# Mutating an antibody Fv against RusA

The target was the Holliday junction resolvase RusA: MPKGFKAPVTTLSQEAKDYKRTVAWMCKEAGIRKPFTGRIELTIKLYPKRPLDAAKRMRLDPETWDDTVQCIDLGNCEKVLSDALNGIAWVDDKKHRRIVLERMEPDGDARVEIVIREMAPARVQEVLL

The starting Fv, with heavy (HC) and light (LC) chains each numbered sequentially: VH: QVQLVQSGAEVKKPGSSVKVSCKASGYTFSRYAISWVRQAPGQGLEWMGRINLYNGPINYAQKFQGRVTITADKSTSTAYMELSSLRSEDTAVYYCARAIRSGYPPDEMGYWGQGTTVTVSS VL: QSVLTQPPSASGTPGQRVTISCSGSSSNIGAGGVNWYQQLPGTAPKLLIYDNNKRPRGVPDRFSGSKSGTSASLAISGLQSEDEADYYCAANDYDSPTSVFGGGIKLTVL

A model of the two together, with the target as the first chain:
Amino acid sequence: MPKGFKAPVTTLSQEAKDYKRTVAWMCKEAGIRKPFTGRIELTIKLYPKRPLDAAKRMRLDPETWDDTVQCIDLGNCEKVLSDALNGIAWVDDKKHRRIVLERMEPDGDARVEIVIREMAPARVQEVLL
Amino acid sequence: QVQLVQSGAEVKKPGSSVKVSCKASGYTFSRYAISWVRQAPGQGLEWMGRINLYNGPINYAQKFQGRVTITADKSTSTAYMELSSLRSEDTAVYYCARAIRSGYPPDEMGYWGQGTTVTVSS
Amino acid sequence: QSVLTQPPSASGTPGQRVTISCSGSSSNIGAGGVNWYQQLPGTAPKLLIYDNNKRPRGVPDRFSGSKSGTSASLAISGLQSEDEADYYCAANDYDSPTSVFGGGIKLTVL
């Protein structure tokens, strides 16, 4: 079964060790008490903080209103989260088969939503010569 | 202003159950953890469990695993703790408490209910 | 038997500084933040210190906290008669993941 939880967003700042502890705790509290040992699909949905003027921006530019909302980039978000969860949620990050990163339309508080799924191995089917 | 109001005192017989309510107001209920702590007469504080409404998980102290059930009703902003198979040593004041911060750490108990006295007499 | 160890009592005189200790393990105090609670007789506990050394609004700065390794301390300077209370340390246990209290320490102001 997939396991999921939310965590706050951070930057690569002096709070890095506090953020690591926070994410590790939230992961364990969500029921991931032992690292997954198999193939991993990691999904990260990054929600920027909804700006106070979101409704005005939506009226003026409904298709791209949130392109200018301040947000950590997806790559940095993934790097920080993977560092925090290595050895906690999975044994070895070389086992990742799929990483899905998506920046979401802001809807409230800044956060990340994380889902970790252990994947079945692919079946090898013998080819006739 | 954050306020936690608990249900009234209860007198129970051994073997029965008690369900204590904790009505929250003055904040967004679904953003903060609610912890349950008890204190027997003349004794220290004892953590029983927590519902972390930020993420949804429920965790119990090992001592109470299997006897305690913590729930919440978001529509009424009310948390509940039910303790079953009561014994005389379960006589205590039971507190609910809200975390001071949303998310982590969930057991920084900054706001407390007034306490609910549960007496178990044989 | 509390998971966090505190001495059962301490005392001081008005105006003095008192230090209250708390000892834990690598899975609790060593892994995360320590909280301190004051409990006056007949009342609910009150959060004095969270995350080792942070004070909630309204807590006087004469209350301070610190942590080293698996041990934590609460210091009370300028001791007042109103500080006579029970004091509890608390921490999360990162292995279970639960929370634990110390056994409490009764502070008497002479």

All structures and binding changes described here are computational predictions, not experimental observations.

## HC R50N + Y54R + Y104G

This mutant ranked far lower than the starting Fv, which remained the working design. HC Arg50 had formed a salt bridge with RusA Glu29, HC Tyr54 had rested on RusA Met26, and HC Tyr104 on RusA Thr22 and Trp25. The mutant could not be placed reliably, but losing a charge pair and two aromatic rings plausibly explained the drop.

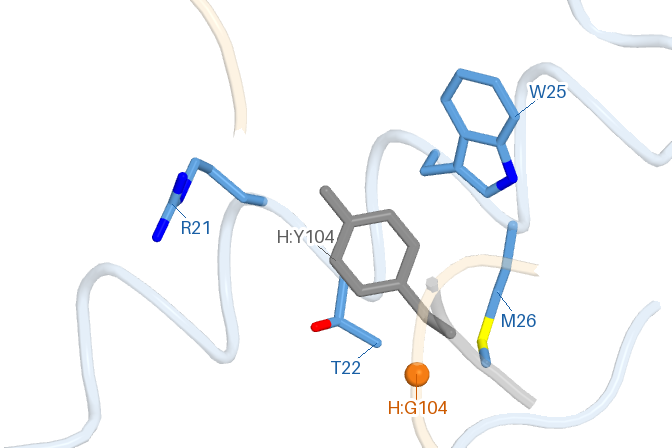
HC Y104G overlaid on the starting pose, with the old side chain gray, the new residue orange, and RusA Arg21, Thr22, Trp25 and Met26 blue. In every panel, a dashed line is a polar contact in that particular model; only those that persist from model to model count as bonds in the text.

## HC N55D + LC G33Q

The modelled interaction got weaker. HC Asn55 had hydrogen-bonded to the backbone of RusA Lys6, while LC Gly33 had no consistent partner. Aspartate lacks asparagine's hydrogen-bond donor, which may have mattered, though the new pose was too uncertain to tell.

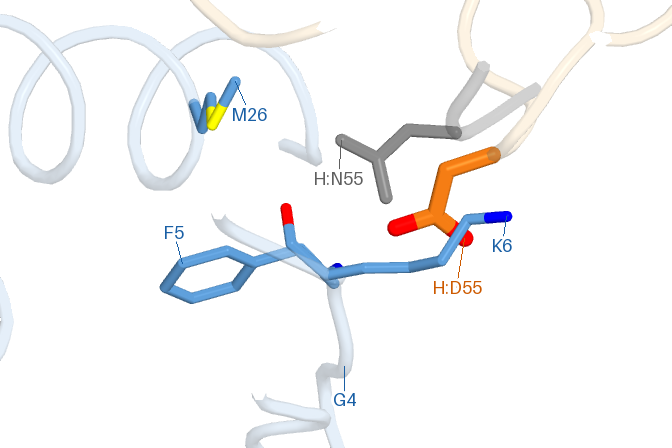
HC N55D overlaid on the starting pose, beside RusA Gly4, Phe5, Lys6 and Met26.

## HC P106L + LC P97N

This mutant was predicted to bind more weakly. Both prolines had leaned on RusA Trp25, and LC Pro97 also reached RusA Lys28, Glu29 and Arg33. No dependable pose emerged, but a small polar asparagine may have been a poor partner for tryptophan's broad ring.

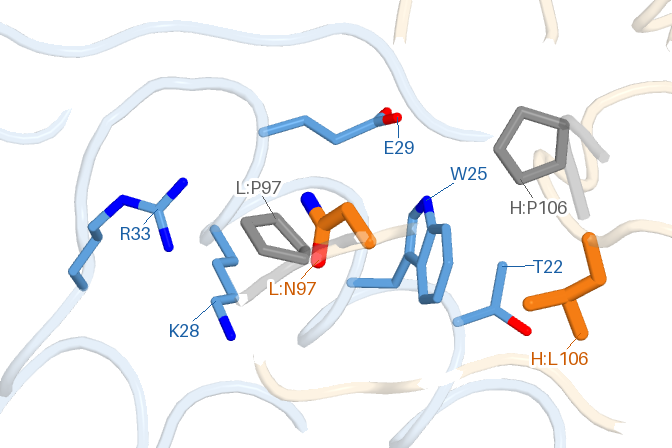
LC P97N and HC P106L with RusA Thr22, Trp25, Lys28, Glu29 and Arg33.

## HC R50M + LC G32E

The pair ranked far lower. Methionine could not replace the salt bridge from HC Arg50 to RusA Glu29, and LC Gly32 had only grazed RusA Arg21. The missing positive charge was the likelier cause, although the added glutamate could not be ruled out and the pose was unreliable.

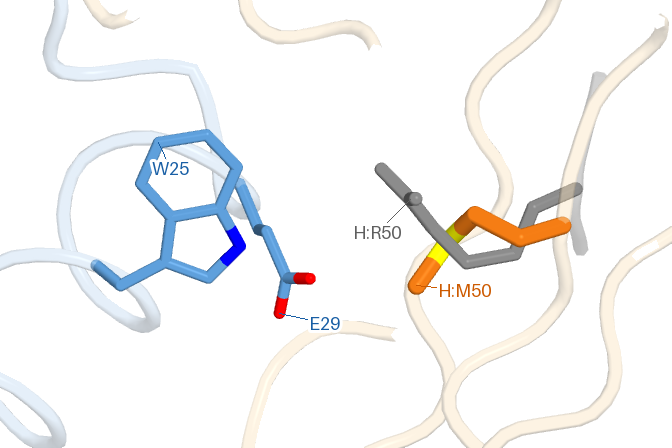
HC R50M with RusA Trp25 and Glu29.

## HC N55Y + HC Y104L + LC N92I

Predicted binding weakened, so the starting Fv was still the working design. The mutations replaced the amide bonded to the RusA Lys6 backbone and two side chains lying against RusA Trp25. Without a trustworthy pose, the contacts could not show which change mattered.

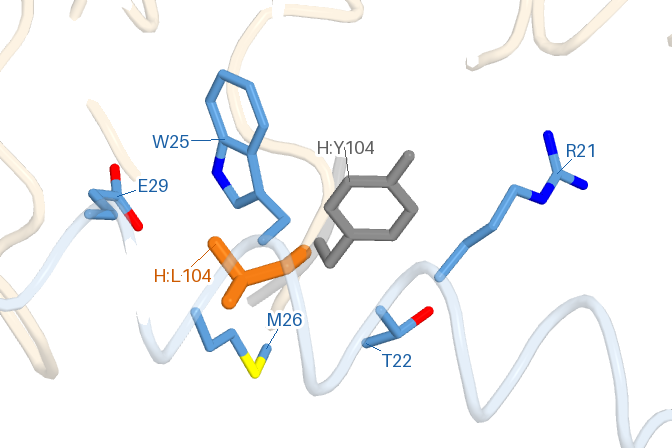
HC Y104L overlaid on the starting pose, near RusA Arg21, Thr22, Trp25, Met26 and Glu29.

## HC P106H + LC P97F

The modelled interaction got stronger, and this mutant became the working design. In CDR-H3, HC His106 kept the contact with RusA Trp25 and added Thr22. In CDR-L3, LC Phe97 covered the same residues as the proline had. Leucine and asparagine had ranked lower here, suggesting that these flat rings better suited the helix surface around RusA Trp25.

Elsewhere, HC Arg101 gained a salt bridge to RusA Asp18, HC Asn59 replaced HC Asn52 in hydrogen-bonding to RusA Glu29, and HC Tyr104 lost touch with RusA Trp25.

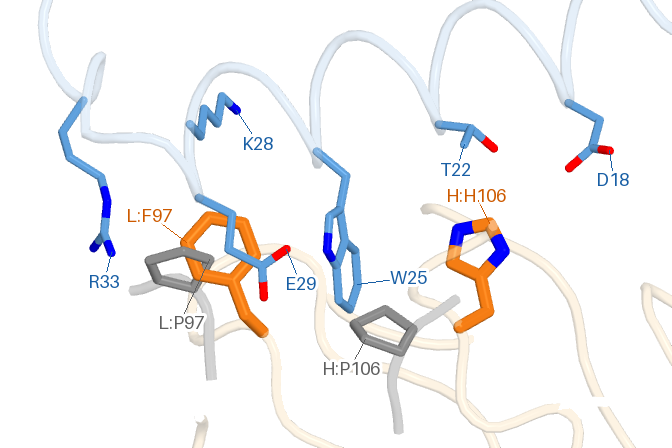
LC P97F and HC P106H with RusA Asp18, Thr22, Trp25, Lys28, Glu29 and Arg33.

## HC N59G + HC Y104A + LC F97R

This combination was predicted to bind much more weakly. It removed HC Asn59's hydrogen bond to RusA Glu29 and the HC Tyr104 ring that lay against RusA Pro8 and Thr22. It also put a positive charge where LC Phe97 had met RusA Lys28 and Arg33. Repulsion was plausible, though the pose was unresolved.

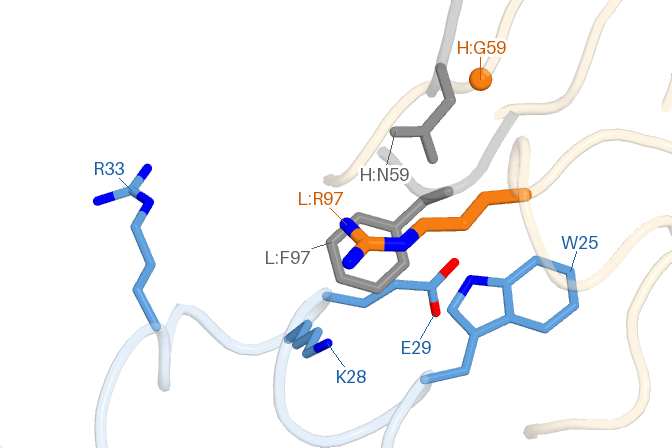
LC F97R and HC N59G with RusA Trp25, Lys28, Glu29 and Arg33.

## HC G103L + LC N92G

The mutant ranked higher, and both mutations were carried forward. HC Gly103 had only brushed RusA Pro8 and Met26, whereas leucine settled against Ala7 and Pro8. That nonpolar contact may have outweighed LC Gly92 giving up most of its position's contact with RusA Trp25.

HC Asn52 also regained its hydrogen bond to RusA Glu29, and LC Asp51 no longer sat close to the similarly charged RusA Glu15.

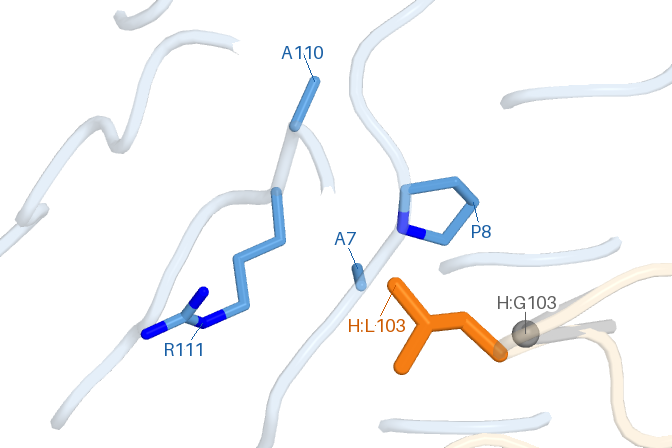
HC G103L with RusA Ala7, Pro8, Ala110 and Arg111.

## HC P105M + LC F97W + LC T98L

Here the modelled interaction became much weaker. HC Pro105 had touched RusA Trp25 and Met26, but methionine kept only Trp25. LC Trp97 retained RusA Arg33 while losing Trp25 and Lys28, and LC position 98 stayed peripheral. The pose shifted and HC Asn59 lost its hydrogen bond, perhaps because the bulkier residues did not fit the old arrangement.

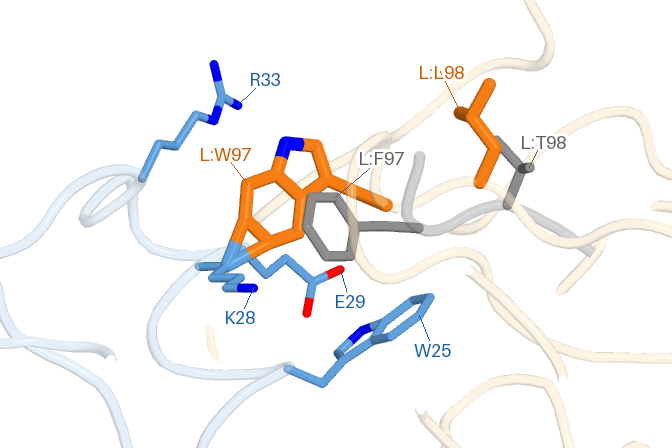
LC F97W and LC T98L with RusA Trp25, Lys28, Glu29 and Arg33.

## HC T28K + R31S + Y104V

Predicted to bind more tightly, this mutant became the working design. HC Lys28 made a new, glancing contact with RusA Gly108 and Asp109, and HC Ser31 replaced a salt bridge to that aspartate with a hydrogen bond. HC Val104 only skimmed RusA Pro8 and Thr22, where tyrosine had made fuller contact. These changes did not readily explain the gain, but they showed that this design could do without the tyrosine.

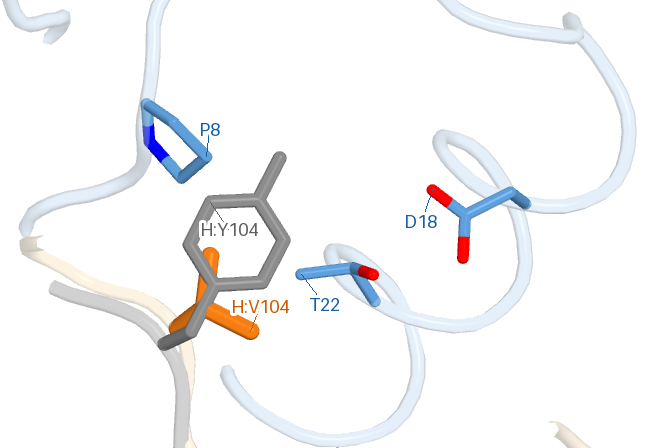
HC Y104V with RusA Pro8, Asp18 and Thr22.

## HC K28T + P57Y + L103D

This set ranked lower than the working design. HC Leu103 had by now been touching RusA Lys6, Pro8 and Arg111, and aspartate kept only Pro8, consistent with a preference for a larger, nonpolar side chain. HC Tyr57 added RusA Ala30 to the proline's Glu29 contact, while HC Thr28 had no stable partner. HC Arg50, Asn52 and Asn55 also lost their polar bonds to RusA, so the cost may have been shared.

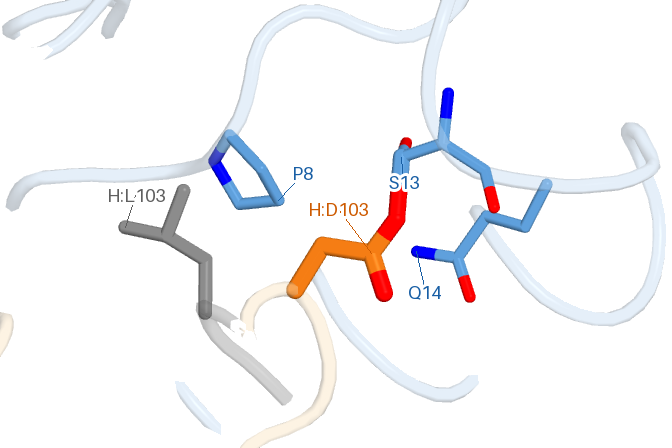
HC L103D, with the earlier binder overlaid on the new pose, near RusA Pro8, Ser13 and Gln14.

## HC K28G + HC R101K + LC G92V

Predicted binding was far weaker. HC Arg101 had paired with RusA Asp18, but lysine made no lasting contact, possibly for want of arginine's reach and broad charged tip. HC Gly28 lay clear of the target, and HC Arg50 lost its salt bridge too. Renewed contact between LC Val92 and RusA Trp25 did not compensate.

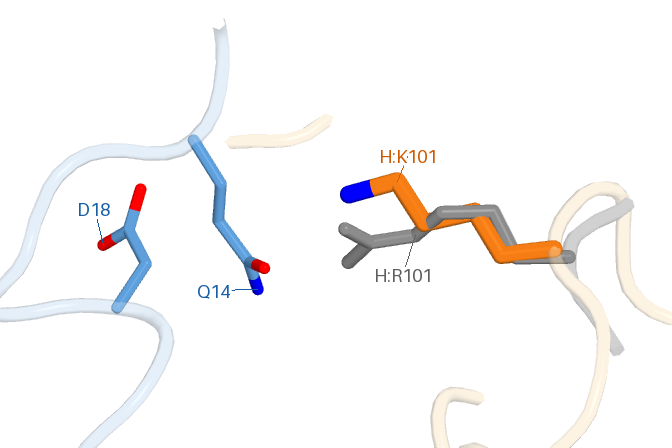
HC R101K with RusA Gln14 and Asp18.

## HC P57K + LC F97R

These mutations left the design ranked far lower. LC Arg97 still lay against RusA Trp25, but lost the packing with Lys28 and Arg33 and brought its positive charge near the latter. HC Lys57 added a hydrogen bond to the RusA Glu29 backbone, while HC Arg50 lost its salt bridge. Repulsion and that loss probably outweighed gains elsewhere, including a salt bridge from LC Lys54 to RusA Asp18.

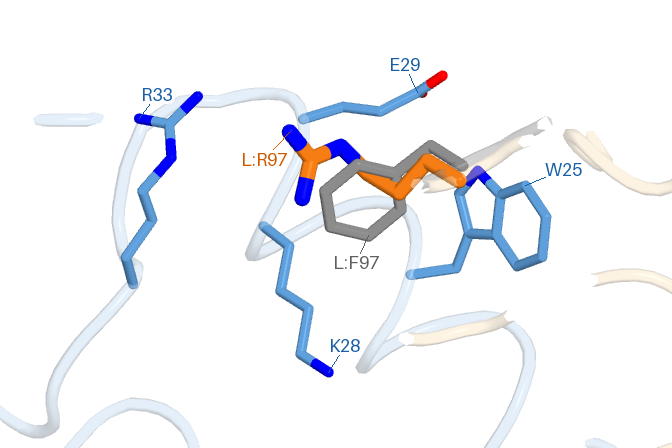
LC F97R with RusA Trp25, Lys28, Glu29 and Arg33.

## HC P105T + LC F97W

The modelled interaction weakened sharply. HC Thr105 lost the proline's contacts with RusA Trp25 and Met26, whereas LC Trp97 kept phenylalanine's partners and added RusA Glu29. That pointed toward the missing proline, but both mutants at HC 105 also carried LC F97W, so the effects could not be separated.

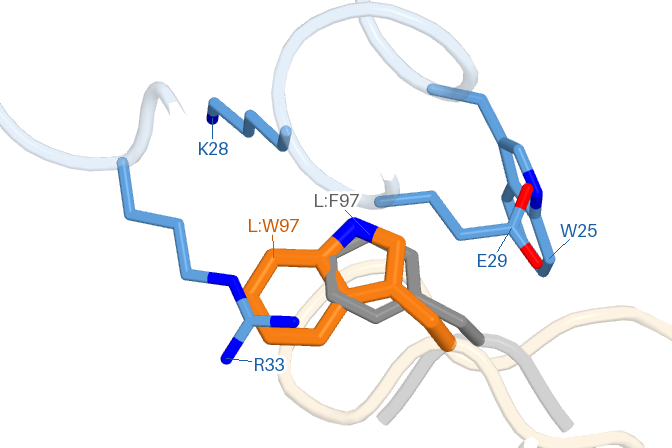
LC F97W with RusA Trp25, Lys28, Glu29 and Arg33.

## HC T28K + R31S + G103L + Y104V + P106H with LC N92G + P97F

The best design overall carried these seven mutations and ranked far higher than the starting Fv, with moderate confidence in its predicted interface.

Its sequence: VH: QVQLVQSGAEVKKPGSSVKVSCKASGYKFSSYAISWVRQAPGQGLEWMGRINLYNGPINYAQKFQGRVTITADKSTSTAYMELSSLRSEDTAVYYCARAIRSLVPHDEMGYWGQGTTVTVSS VL: QSVLTQPPSASGTPGQRVTISCSGSSSNIGAGGVNWYQQLPGTAPKLLIYDNNKRPRGVPDRFSGSKSGTSASLAISGLQSEDEADYYCAAGDYDSFTSVFGGGIKLTVL

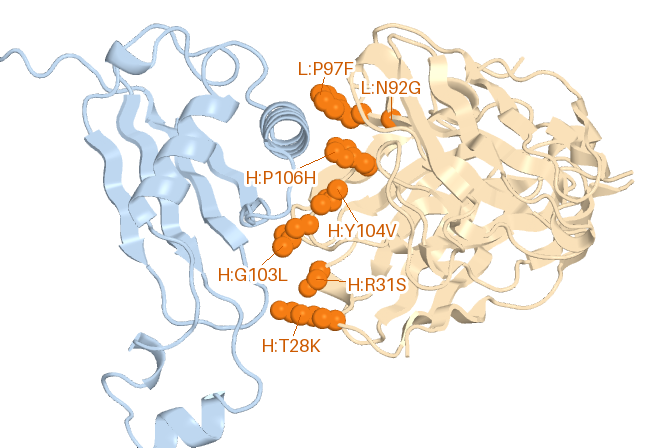
The whole final complex, with RusA pale blue, the Fv pale orange and the mutated side chains as orange spheres.

## What RusA wanted from a binder

The predictions favored rings around RusA Trp25 and its helix neighbors: HC Tyr54, Pro105 and His106, with LC Tyr94 and Phe97. A nonpolar HC Leu103 extended the interface over RusA Pro8, while smaller residues were acceptable at HC 104 and LC 92.

They also favored matching RusA's acidic side chains with arginines or hydrogen-bond donors. HC Arg50, Asn52 and Asn59 held RusA Glu29, HC Arg101 met RusA Asp18, and HC Ser31 met RusA Asp109. The amide of HC Asn55 engaged the RusA Lys6 backbone.

The changes to avoid were replacing either of those arginines, even with lysine at HC 101, putting positive charge at LC 97 or aspartate at HC 103, and combining LC Trp97 with the loss of HC Pro105. Because every mutant carried several mutations, each of these preferences remained an inference.